Engineer: What is the target, and where does the antibody sit on it?

Analyst: It is an RNA polymerase sigma-70 region 2 domain-containing protein from Paenibacillus, possibly just one domain of it. The site is mostly helical, mixing hydrophobic side chains with many lysines and arginines. Every structure and outcome here is a computed prediction, not a laboratory measurement.

Engineer: The target sequence is MDTDELIELVRLHGKSIYGFCYKLTGNKEDTDDLYQETFLKAVKLRPKMDASRNPKAFLISIAIRLHDRRAFGRSAVSGCV

The starting antibody Fv is VH: QVQLVQSGAEVKKPGSSVKVSCKASGGTSRAYVISWVRQAPGQGLEWMGWIVNLGGIPNYAQKFQGRVIITADESSNTAYMELNSLKSEDTAVYYCAKGEFKRDPKNPDSYVEVLDIWGQGTMVTVSS VL: DIVLTQTPLSLPVSLGDQASISCRSSQSVVDDDEDGYIHWYLQKPGQSPKLLIYKDSNRASGVPDRFSGSGSGTDFTLKISRVEAEDLGVYFCSQITPDFTSTFGAGTKLELK

Structure prediction before any mutation:
């Protein structure tokens, strides 16, 4: 993992992604979790993010998918799978 | 059940612009992605871009960068696609589509997103 | 960018025939945690595309079991065990990348001989 690239992405996009995560979750605790998960996932997917040529949109798409997965899991969970 | 309803057909002259609307109804999540896909007569499907309704953040296909403007009005659950500097080769049906999150029956902890909900399409004809 | 190549582009059949449609990806689409899967759509004349198969082999709701999808890596196949009149139309394979970019094959027209 290239930490310099992660730091650059957070420097460029961190404020706007945090704001988006807050709009999505509505509270600081869930925002901090979603924000952190979003950037951790972005590091894992860095080659695909670079190929997209739109890192902000890529980060937003990760945040939406992580948030929706939690919502989908809640509705489907209760001992059923 | 989510439905996407698009604005009606349009006839345009070369050099002009068109703006197509796509209204989502039926219990959408707070944030969702609307994709725009076009199909020229007798041709295949061509992805143009997408927008997140929440915050109005677009992403454009490189081919359309600079000519397409995709916007969203969160309060009305409506996305818009505007294509500028129209040419005859822009004659096509323009679709909006929304991803749906689906469980993999063979791997219940795995999920995939797929364009499952499509608007009815908007025919745009560019002719002099 | 991923390119999806479908073959054949036109597939003439008689009702009751088995049909097979191929989709080849320029890059592997199955080595990812959450994306890189092939989906299949049917578009009938004058209609929007309708989801048929998702994540290579899963039938969408209401899709008859005569439709099956298979494949891995870069090579994927849609099969129809016995073609019915309602199956005629254009079949597209598709992929969605992690950033919600969609890619489509050129389509395969399933038509009567």
């Amino acid at each position: 993992m290239d930490t310099d690239e992660l730091i650059e992405l957070v420097r460029l996009h961190g404020k706007s992604i945090y704001g988006f995560c807050y709009k999505l979750t509505g509270n600081k605790e869930d925002t901090d979790d979603l924000y952190q998960e979003t950037f951790l996932k972005a590091v894992k997917l860095r080659p695909k993010m670079d190929a997209s040529r739109n890192p902000k949109a890529f980060l937003i798409s990760i945040a939406i998918r992580l948030h929706d997965r939690r919502a989908f899991g809640r509705s489907a969970v209760s001992g059923c799978v | 059940q989510v439905q996407l309803v698009q604005s009606g057909a349009e006839v345009k002259k070369p050099g002009s612009s068109v703006k197509v609307s796509c209204k989502a109804s039926g219990g959408t999540s707070r944030a969702y992605v609307i994709s725009w896909v076009r199909q020229a007569p007798g041709q295949g499907l061509e992805w143009m871009g997408w927008i997140v309704n929440l915050g109005g953040i677009p992403n454009y296909a490189q081919k359309f960068q600079g000519r397409v403007i995709i916007t969203a009005d969160e309060s009305s659950n409506t996305a818009y696609m505007e294509l500028n500097s129209l040419k005859s080769e822009d004659t096509a049906v323009y679709y909006c589509a929304k991803g749906e999150f689906k469980r993999d029956p063979k791997n219940p902890d795995s999920y995939v997103e797929v364009l499952d909900i499509w608007g009815q399409g908007t025919m745009v004809t560019v002719s002099s | 960018d991923i390119v999806l190549t479908q073959t054949p582009l036109s597939l003439p059949v008689s009702l009751g025939d088995q049909a097979s449609i191929s989709c080849r990806s320029s890059q592997s689409v199955v080595d990812d945690d959450e994306d890189g899967y092939i989906h299949w759509y049917l578009q009938k004349p004058g209609q929007s595309p309708k989801l048929l198969i998702y994540k290579d082999s899963n039938r969408a709701s209401g899709v008859p079991d005569r439709f099956s999808g298979s494949g891995s890596g870069t090579d994927f196949t849609l099969k129809i065990s016995r073609v019915e009149a309602e199956d005629l139309g254009v079949y597209f394979c598709s992929q969605i990348t992690p950033d919600f970019t969609s890619t489509f094959g050129a389509g395969t027209k399933l038509e009567l001989k």

How do they meet?

Analyst: Numbering is sequential along each chain; H: marks the heavy chain, L: the light, and target residues have no prefix. CDR-H2 lies against Phe20, Ala57, Ile60 and Ile64, and CDR-H3 against Arg69 and Phe72. CDR-L3 covers Phe58, Ser61 and Arg65, while CDR-L1 reaches Lys41 and Arg69.

Engineer: The first step combines H:Ala31Ser, H:Ile57Val and L:Val30Leu. What happens?

Analyst: H:Ala31 grazes Leu24 and Asp68, H:Ile57 rests on Ile60, and L:Val30 has no regular partner. The variant is expected to be a much weaker binder. It cannot be placed reliably, so shortened packing against Ile60 is only a possible cause.

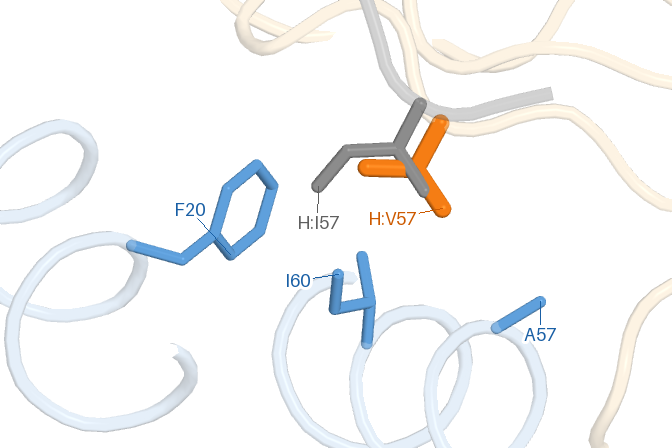
H:Ile57Val near Phe20, Ala57 and Ile60, with the old side chain gray, the new one orange and target residues blue. These views use one predicted model apiece and draw its polar contacts as dashes; the text follows the consensus of the predictions, so the two can differ.

Engineer: What about L:Ile96Phe with L:Pro98Asp?

Analyst: In CDR-L3, L:Ile96 brushes Arg65, while L:Pro98 leans on Lys48 and hydrogen-bonds through its backbone to Ser61 and Arg65. This pair is expected to be a far weaker binder. Its pose is uncertain; losing proline's rigidity may unsettle those backbone bonds.

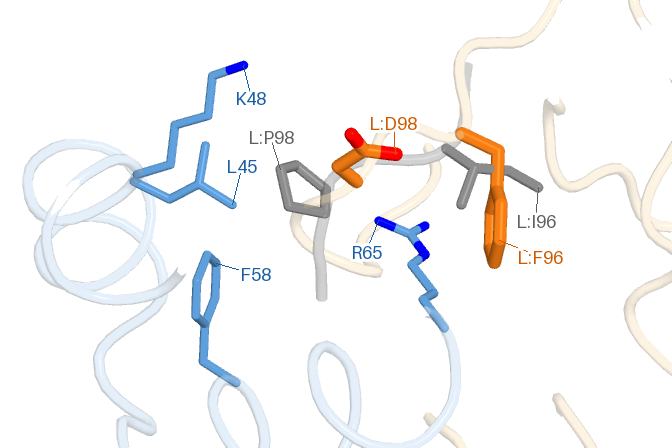
L:Pro98Asp and L:Ile96Phe, laid onto the earlier pose, near Leu45, Lys48, Phe58 and Arg65.

Engineer: And H:Gly55Arg with L:Glu34Arg?

Analyst: H:Gly55 skims Lys23, and L:Glu34 forms salt bridges with Lys41 and Arg69. Expect a much weaker binder. No dependable pose emerges, but both swaps put positive charge near positive target residues, so repulsion is plausible.

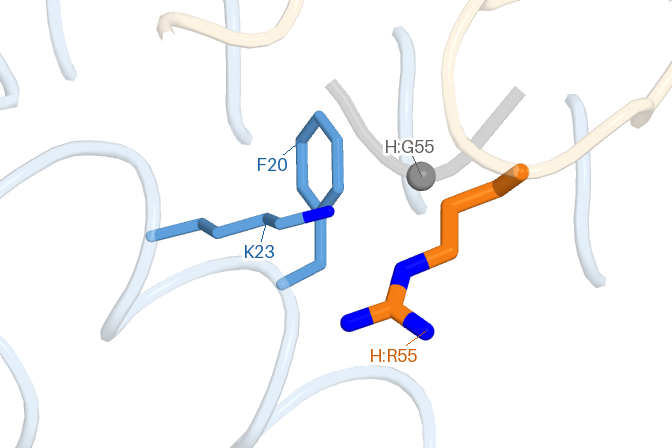
H:Gly55Arg beside Phe20 and Lys23.

Engineer: Suppose we take H:Asn59Leu and L:Ile96Tyr.

Analyst: H:Asn59 hydrogen-bonds to Asn54 and sits against Ala57; L:Ile96 just reaches Arg65. The result is expected to be a weaker binder, and its placement is unresolved. Leucine's side chain cannot hydrogen-bond, though a ring at L:96 could also be responsible.

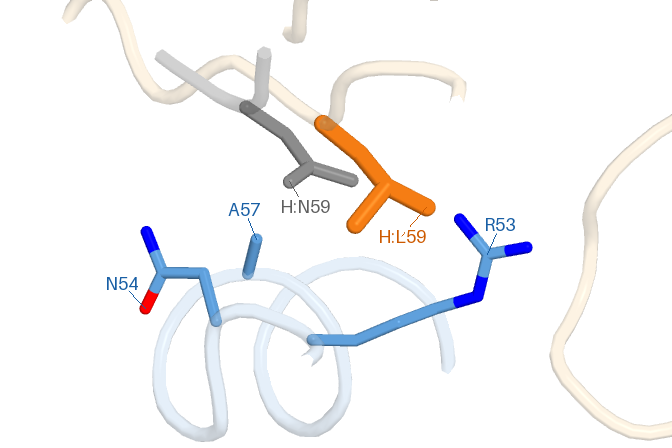
H:Asn59Leu near Arg53, Asn54 and Ala57.

Engineer: How do H:Ile57Val and L:Val30Leu fare alongside H:Phe101Tyr?

Analyst: H:Ile57 contacts Ile60, L:Val30 nothing consistently, and H:Phe101 in CDR-H3 lies against Arg69 and Phe72. A weaker binder is expected, again without a trustworthy pose. The swaps shared with the first step are suspects, so this says little about tyrosine itself.

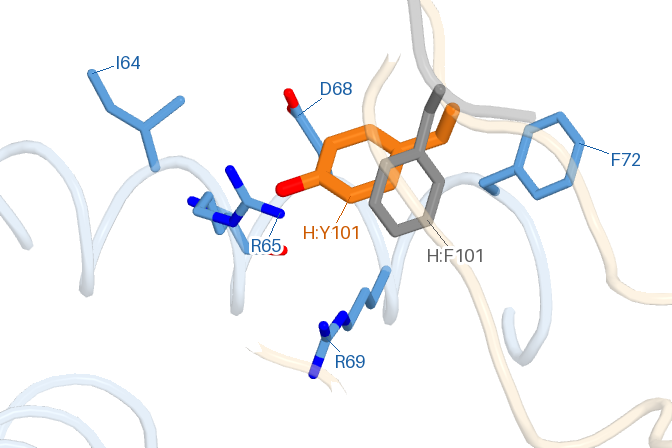
H:Phe101Tyr among Ile64, Arg65, Asp68, Arg69 and Phe72.

Engineer: What of H:Phe101Trp, H:Tyr111Phe and L:Phe100Pro?

Analyst: H:Phe101 meets Arg69 and Phe72, H:Tyr111 meets Phe72, and L:Phe100 covers Ser61 and Arg65. Together they are expected to make a weaker binder. The tryptophan adds Arg65 and Asp68, and H:Phe111 adds Arg69 and Gly73. However, the proline hardly reaches the target, and L:Thr97 loses its backbone bond to Arg65. The CDR-L3 losses may outweigh the gains.

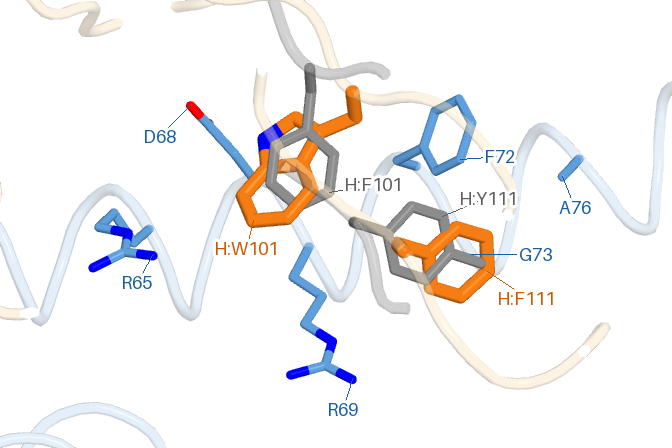
H:Phe101Trp and H:Tyr111Phe near Arg65, Asp68, Arg69, Phe72 and Gly73.

Engineer: Now take L:Asp31Glu with L:Glu34Asp, in CDR-L1.

Analyst: L:Asp31 has no lasting contact, while L:Glu34 pairs with Lys41 and Arg69. This is expected to be about as strong a binder as the incumbent, still the starting design, which stays. L:Glu31 forms salt bridges with Arg65 and Arg69 as the shorter L:Asp34 lets go, so gain and loss probably cancel.

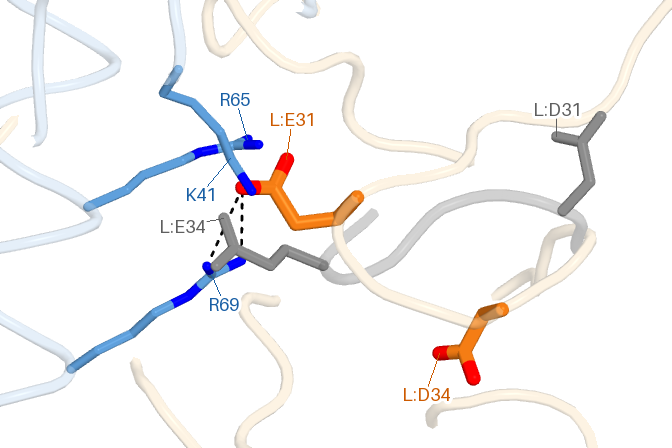
L:Asp31Glu and L:Glu34Asp, with the old binder laid onto the new pose, near Lys41, Arg65 and Arg69.

Engineer: What comes of H:Pro108Ser and L:Phe100Val?

Analyst: H:Pro108 makes no sustained contact; L:Phe100 lies over Ser61 and Arg65. The expectation is a much weaker binder, with no settled pose. Valine may be too small to replace the ring, or serine may loosen CDR-H3.

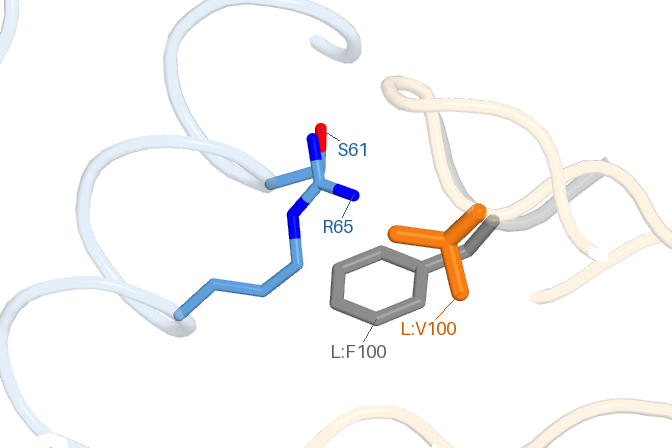
L:Phe100Val beside Ser61 and Arg65.

Engineer: And H:Val52Leu with L:Thr97Tyr?

Analyst: H:Val52 nestles against Phe20 and Ile64, and the backbone of L:Thr97 bonds to Arg65. This variant is expected to be a far weaker binder. Both replacements are larger and could crowd the interface, but there is no reliable pose to check.

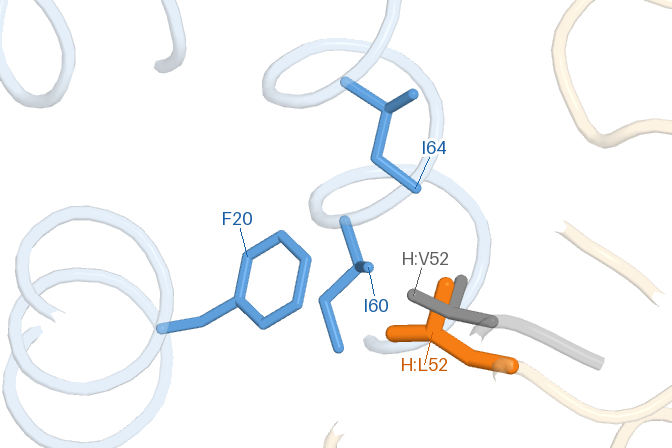
H:Val52Leu near Phe20, Ile60 and Ile64.

Engineer: What about H:Pro58Ala, H:Phe101Leu and H:Glu113Tyr?

Analyst: H:Pro58 grazes Asn54 and Ala57, H:Phe101 rests on Arg69 and Phe72, and H:Glu113 brushes Arg65. The combination is expected to be a much stronger binder and becomes the incumbent, with all three swaps carried forward.

H:Ala58 makes a backbone hydrogen bond to Asn54, perhaps because removing proline frees the backbone. H:Leu101 keeps the old partners and adds Asp68, H:Tyr113 lies against Arg65, and H:Val33 now meets Ile64. Aromatic rings often suit arginine's flat end, but no swap can take sole credit.

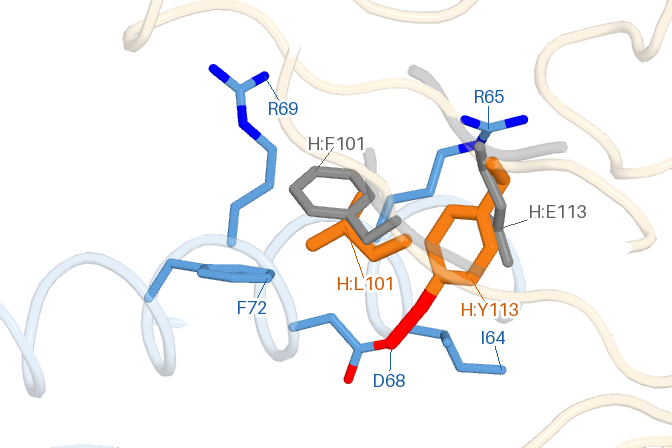
H:Phe101Leu and H:Glu113Tyr among Ile64, Arg65, Asp68, Arg69 and Phe72.

Engineer: From there, how do H:Ile57Pro and L:Asp99Glu do?

Analyst: H:Ile57 now touches Ala57 and Ile60, and L:Asp99 touches Phe58. They are expected to give a much weaker binder. The glutamate keeps Phe58, while the proline keeps Ile60 and trades Ala57 for Lys56. Such modest changes hardly explain the drop; proline may strain CDR-H2.

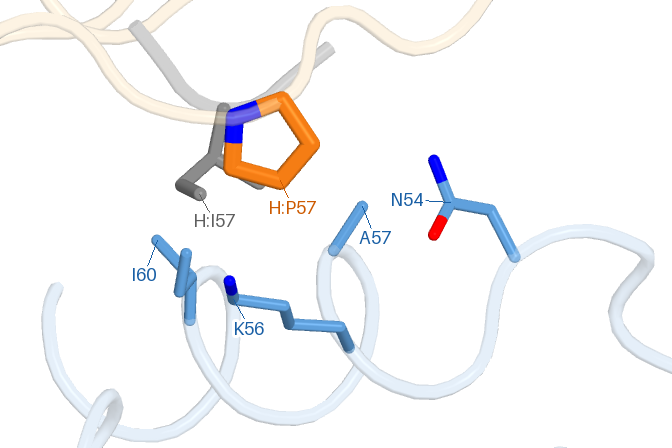
H:Ile57Pro near Asn54, Lys56, Ala57 and Ile60.

Engineer: And H:Ile57Asp, L:Asp32Glu and L:Asp99Gln?

Analyst: H:Ile57 covers Ala57 and Ile60, L:Asp32 has a salt bridge to Lys41, and L:Asp99 sits against Phe58. Expect a far weaker binder. The glutamine retains Phe58, but H:Asp57 only skims Lys56, L:Glu32 loses the salt bridge, and H:Asn59 loses its bond to Asn54. A charged side chain probably suits the hydrophobic patch at Ile60 poorly.

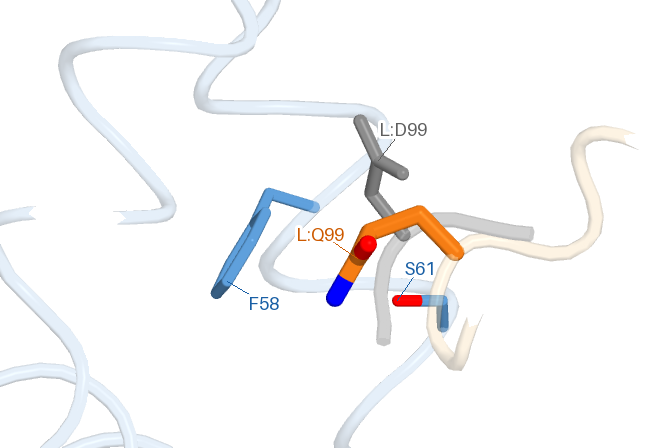
L:Asp99Gln beside Phe58 and Ser61.

Engineer: What does H:Tyr113Ile with L:Asp35Val do?

Analyst: H:Tyr113 rests on Arg65, and L:Asp35 forms a salt bridge with Lys48. The pair is expected to be a much weaker binder. Isoleucine still meets Arg65, but valine cannot pair with Lys48. H:Val33 and L:Phe100 leave Ile64, and L:Thr97 loses its Arg65 bond. Either the ring or the charge may help seat the binder.

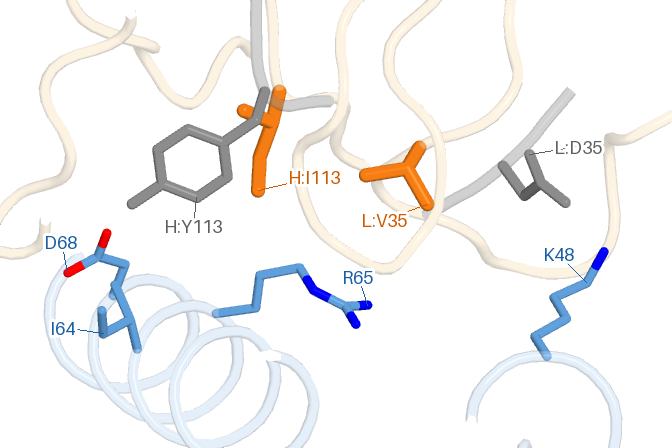
H:Tyr113Ile and L:Asp35Val near Lys48, Ile64, Arg65 and Asp68.

Engineer: Consider H:Asn59Gly, H:Tyr111Asp and L:Asp35Arg.

Analyst: H:Asn59 engages Asn54 and Ala57, H:Tyr111 lies on Arg69 and Phe72, and L:Asp35 pairs with Lys48. A much weaker binder is expected. H:Asp111 gains a salt bridge to Arg69 but leaves Phe72, and neither the glycine nor the arginine holds a contact. The added charge pairing apparently cannot offset these losses.

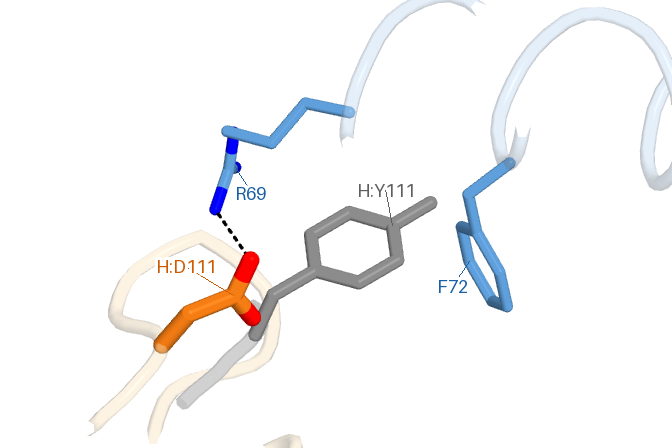
H:Tyr111Asp beside Arg69 and Phe72.

Engineer: What about H:Asp109Thr with L:Asp99Gln?

Analyst: H:Asp109 just reaches Arg69, and L:Asp99 contacts Phe58. This is expected to be a binder of similar strength, so the incumbent stays. The threonine has no regular partner and the glutamine keeps Phe58. CDR-H2 gains some packing while CDR-L3 loses some contacts. Glutamine seems tolerated, which points to its companions for the earlier drop.

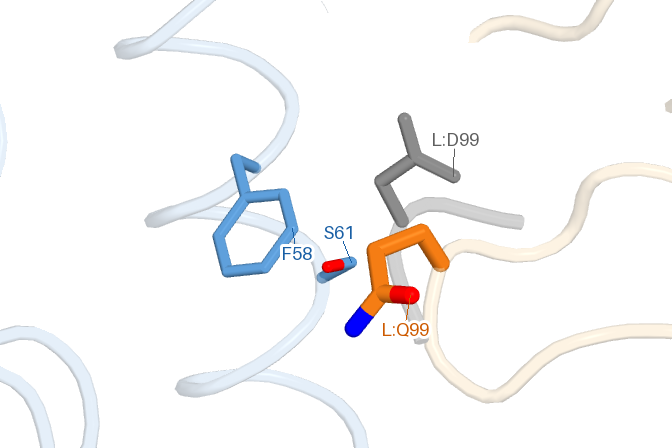
L:Asp99Gln near Phe58 and Ser61.

Engineer: And H:Leu54Trp with H:Tyr111Lys?

Analyst: H:Leu54 fits against Phe20, Lys23 and Leu24, and H:Tyr111 against Arg69 and Phe72. The variant is expected to be a far weaker binder. Tryptophan loses Leu24, lysine merely grazes Asp68, and H:Val33 and H:Val52 leave Ile64. The bulky ring may displace CDR-H2, and lysine looks ill suited beside Arg69.

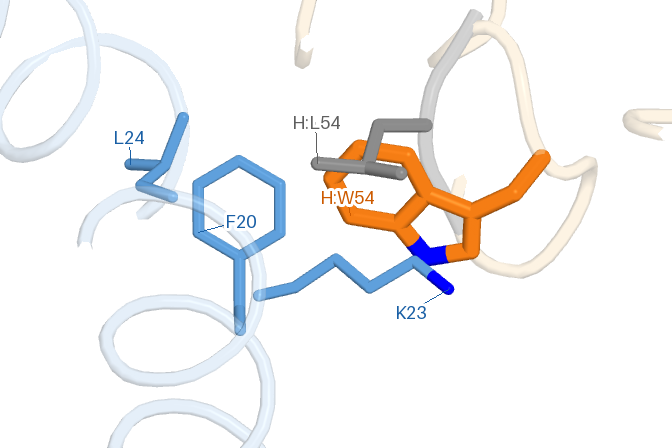
H:Leu54Trp near Phe20, Lys23 and Leu24.

Engineer: How about H:Leu101Tyr with L:Thr101Arg?

Analyst: H:Leu101 touches Asp68, Arg69 and Phe72, while L:Thr101 has no stable contact. This one is expected to be a stronger binder and becomes the incumbent. Tyrosine gives up Arg69 but lies against Asp68 and Phe72 and hydrogen-bonds to Asp68. That bond may outweigh L:Arg101 sitting near the like-charged Arg53 and L:Pro98 losing its Ser61 bond, though neither swap is isolated. The earlier decline with this tyrosine may reflect its companions or its different background.

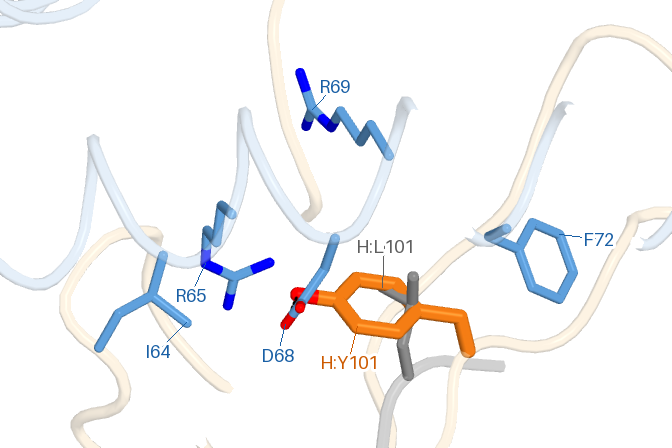
H:Leu101Tyr among Ile64, Arg65, Asp68, Arg69 and Phe72.

Engineer: Which design is best overall?

Analyst: That one, which differs from the start by H:Pro58Ala, H:Phe101Tyr, H:Glu113Tyr and L:Thr101Arg. It is expected to be a much stronger binder than the start, and its interface is confidently predicted.

Its sequence is VH: QVQLVQSGAEVKKPGSSVKVSCKASGGTSRAYVISWVRQAPGQGLEWMGWIVNLGGIANYAQKFQGRVIITADESSNTAYMELNSLKSEDTAVYYCAKGEYKRDPKNPDSYVYVLDIWGQGTMVTVSS VL: DIVLTQTPLSLPVSLGDQASISCRSSQSVVDDDEDGYIHWYLQKPGQSPKLLIYKDSNRASGVPDRFSGSGSGTDFTLKISRVEAEDLGVYFCSQITPDFRSTFGAGTKLELK

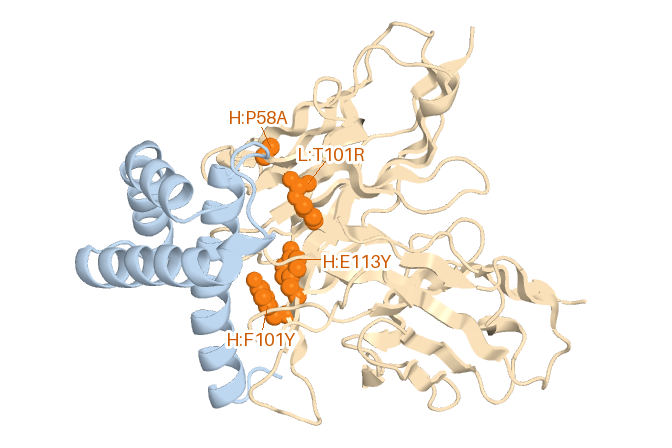
The whole final complex, with the target pale blue, the binder pale orange and side chains that differ from the start as orange spheres.

Engineer: So what does this target want from a binder?

Analyst: Every step combines swaps, so single-position preferences are inferences. The predictions favor aliphatic side chains at H:33, H:52, H:54 and H:57, facing Phe20, Lys23, Ile60 and Ile64, with alanine at H:58 and asparagine at H:59 bonding to Asn54. In CDR-H3 they favor tyrosines: H:101 at Asp68 and Phe72, H:111 at Arg69 and Phe72, and H:113 at Arg65. CDR-L3 does best with L:Thr97, L:Pro98 and L:Phe100 gathered around Arg65, while L:99 appears to accept aspartate or glutamine.

The predictions disfavor variants with extra bulk at H:52, H:54, L:96 or L:97, replacement of H:Ile57, a smaller residue at L:100, or charge at H:111. Keeping CDR-L1 acidic and free of added arginines also looks prudent on this basic surface, although its salt bridges are not among the best design's contacts.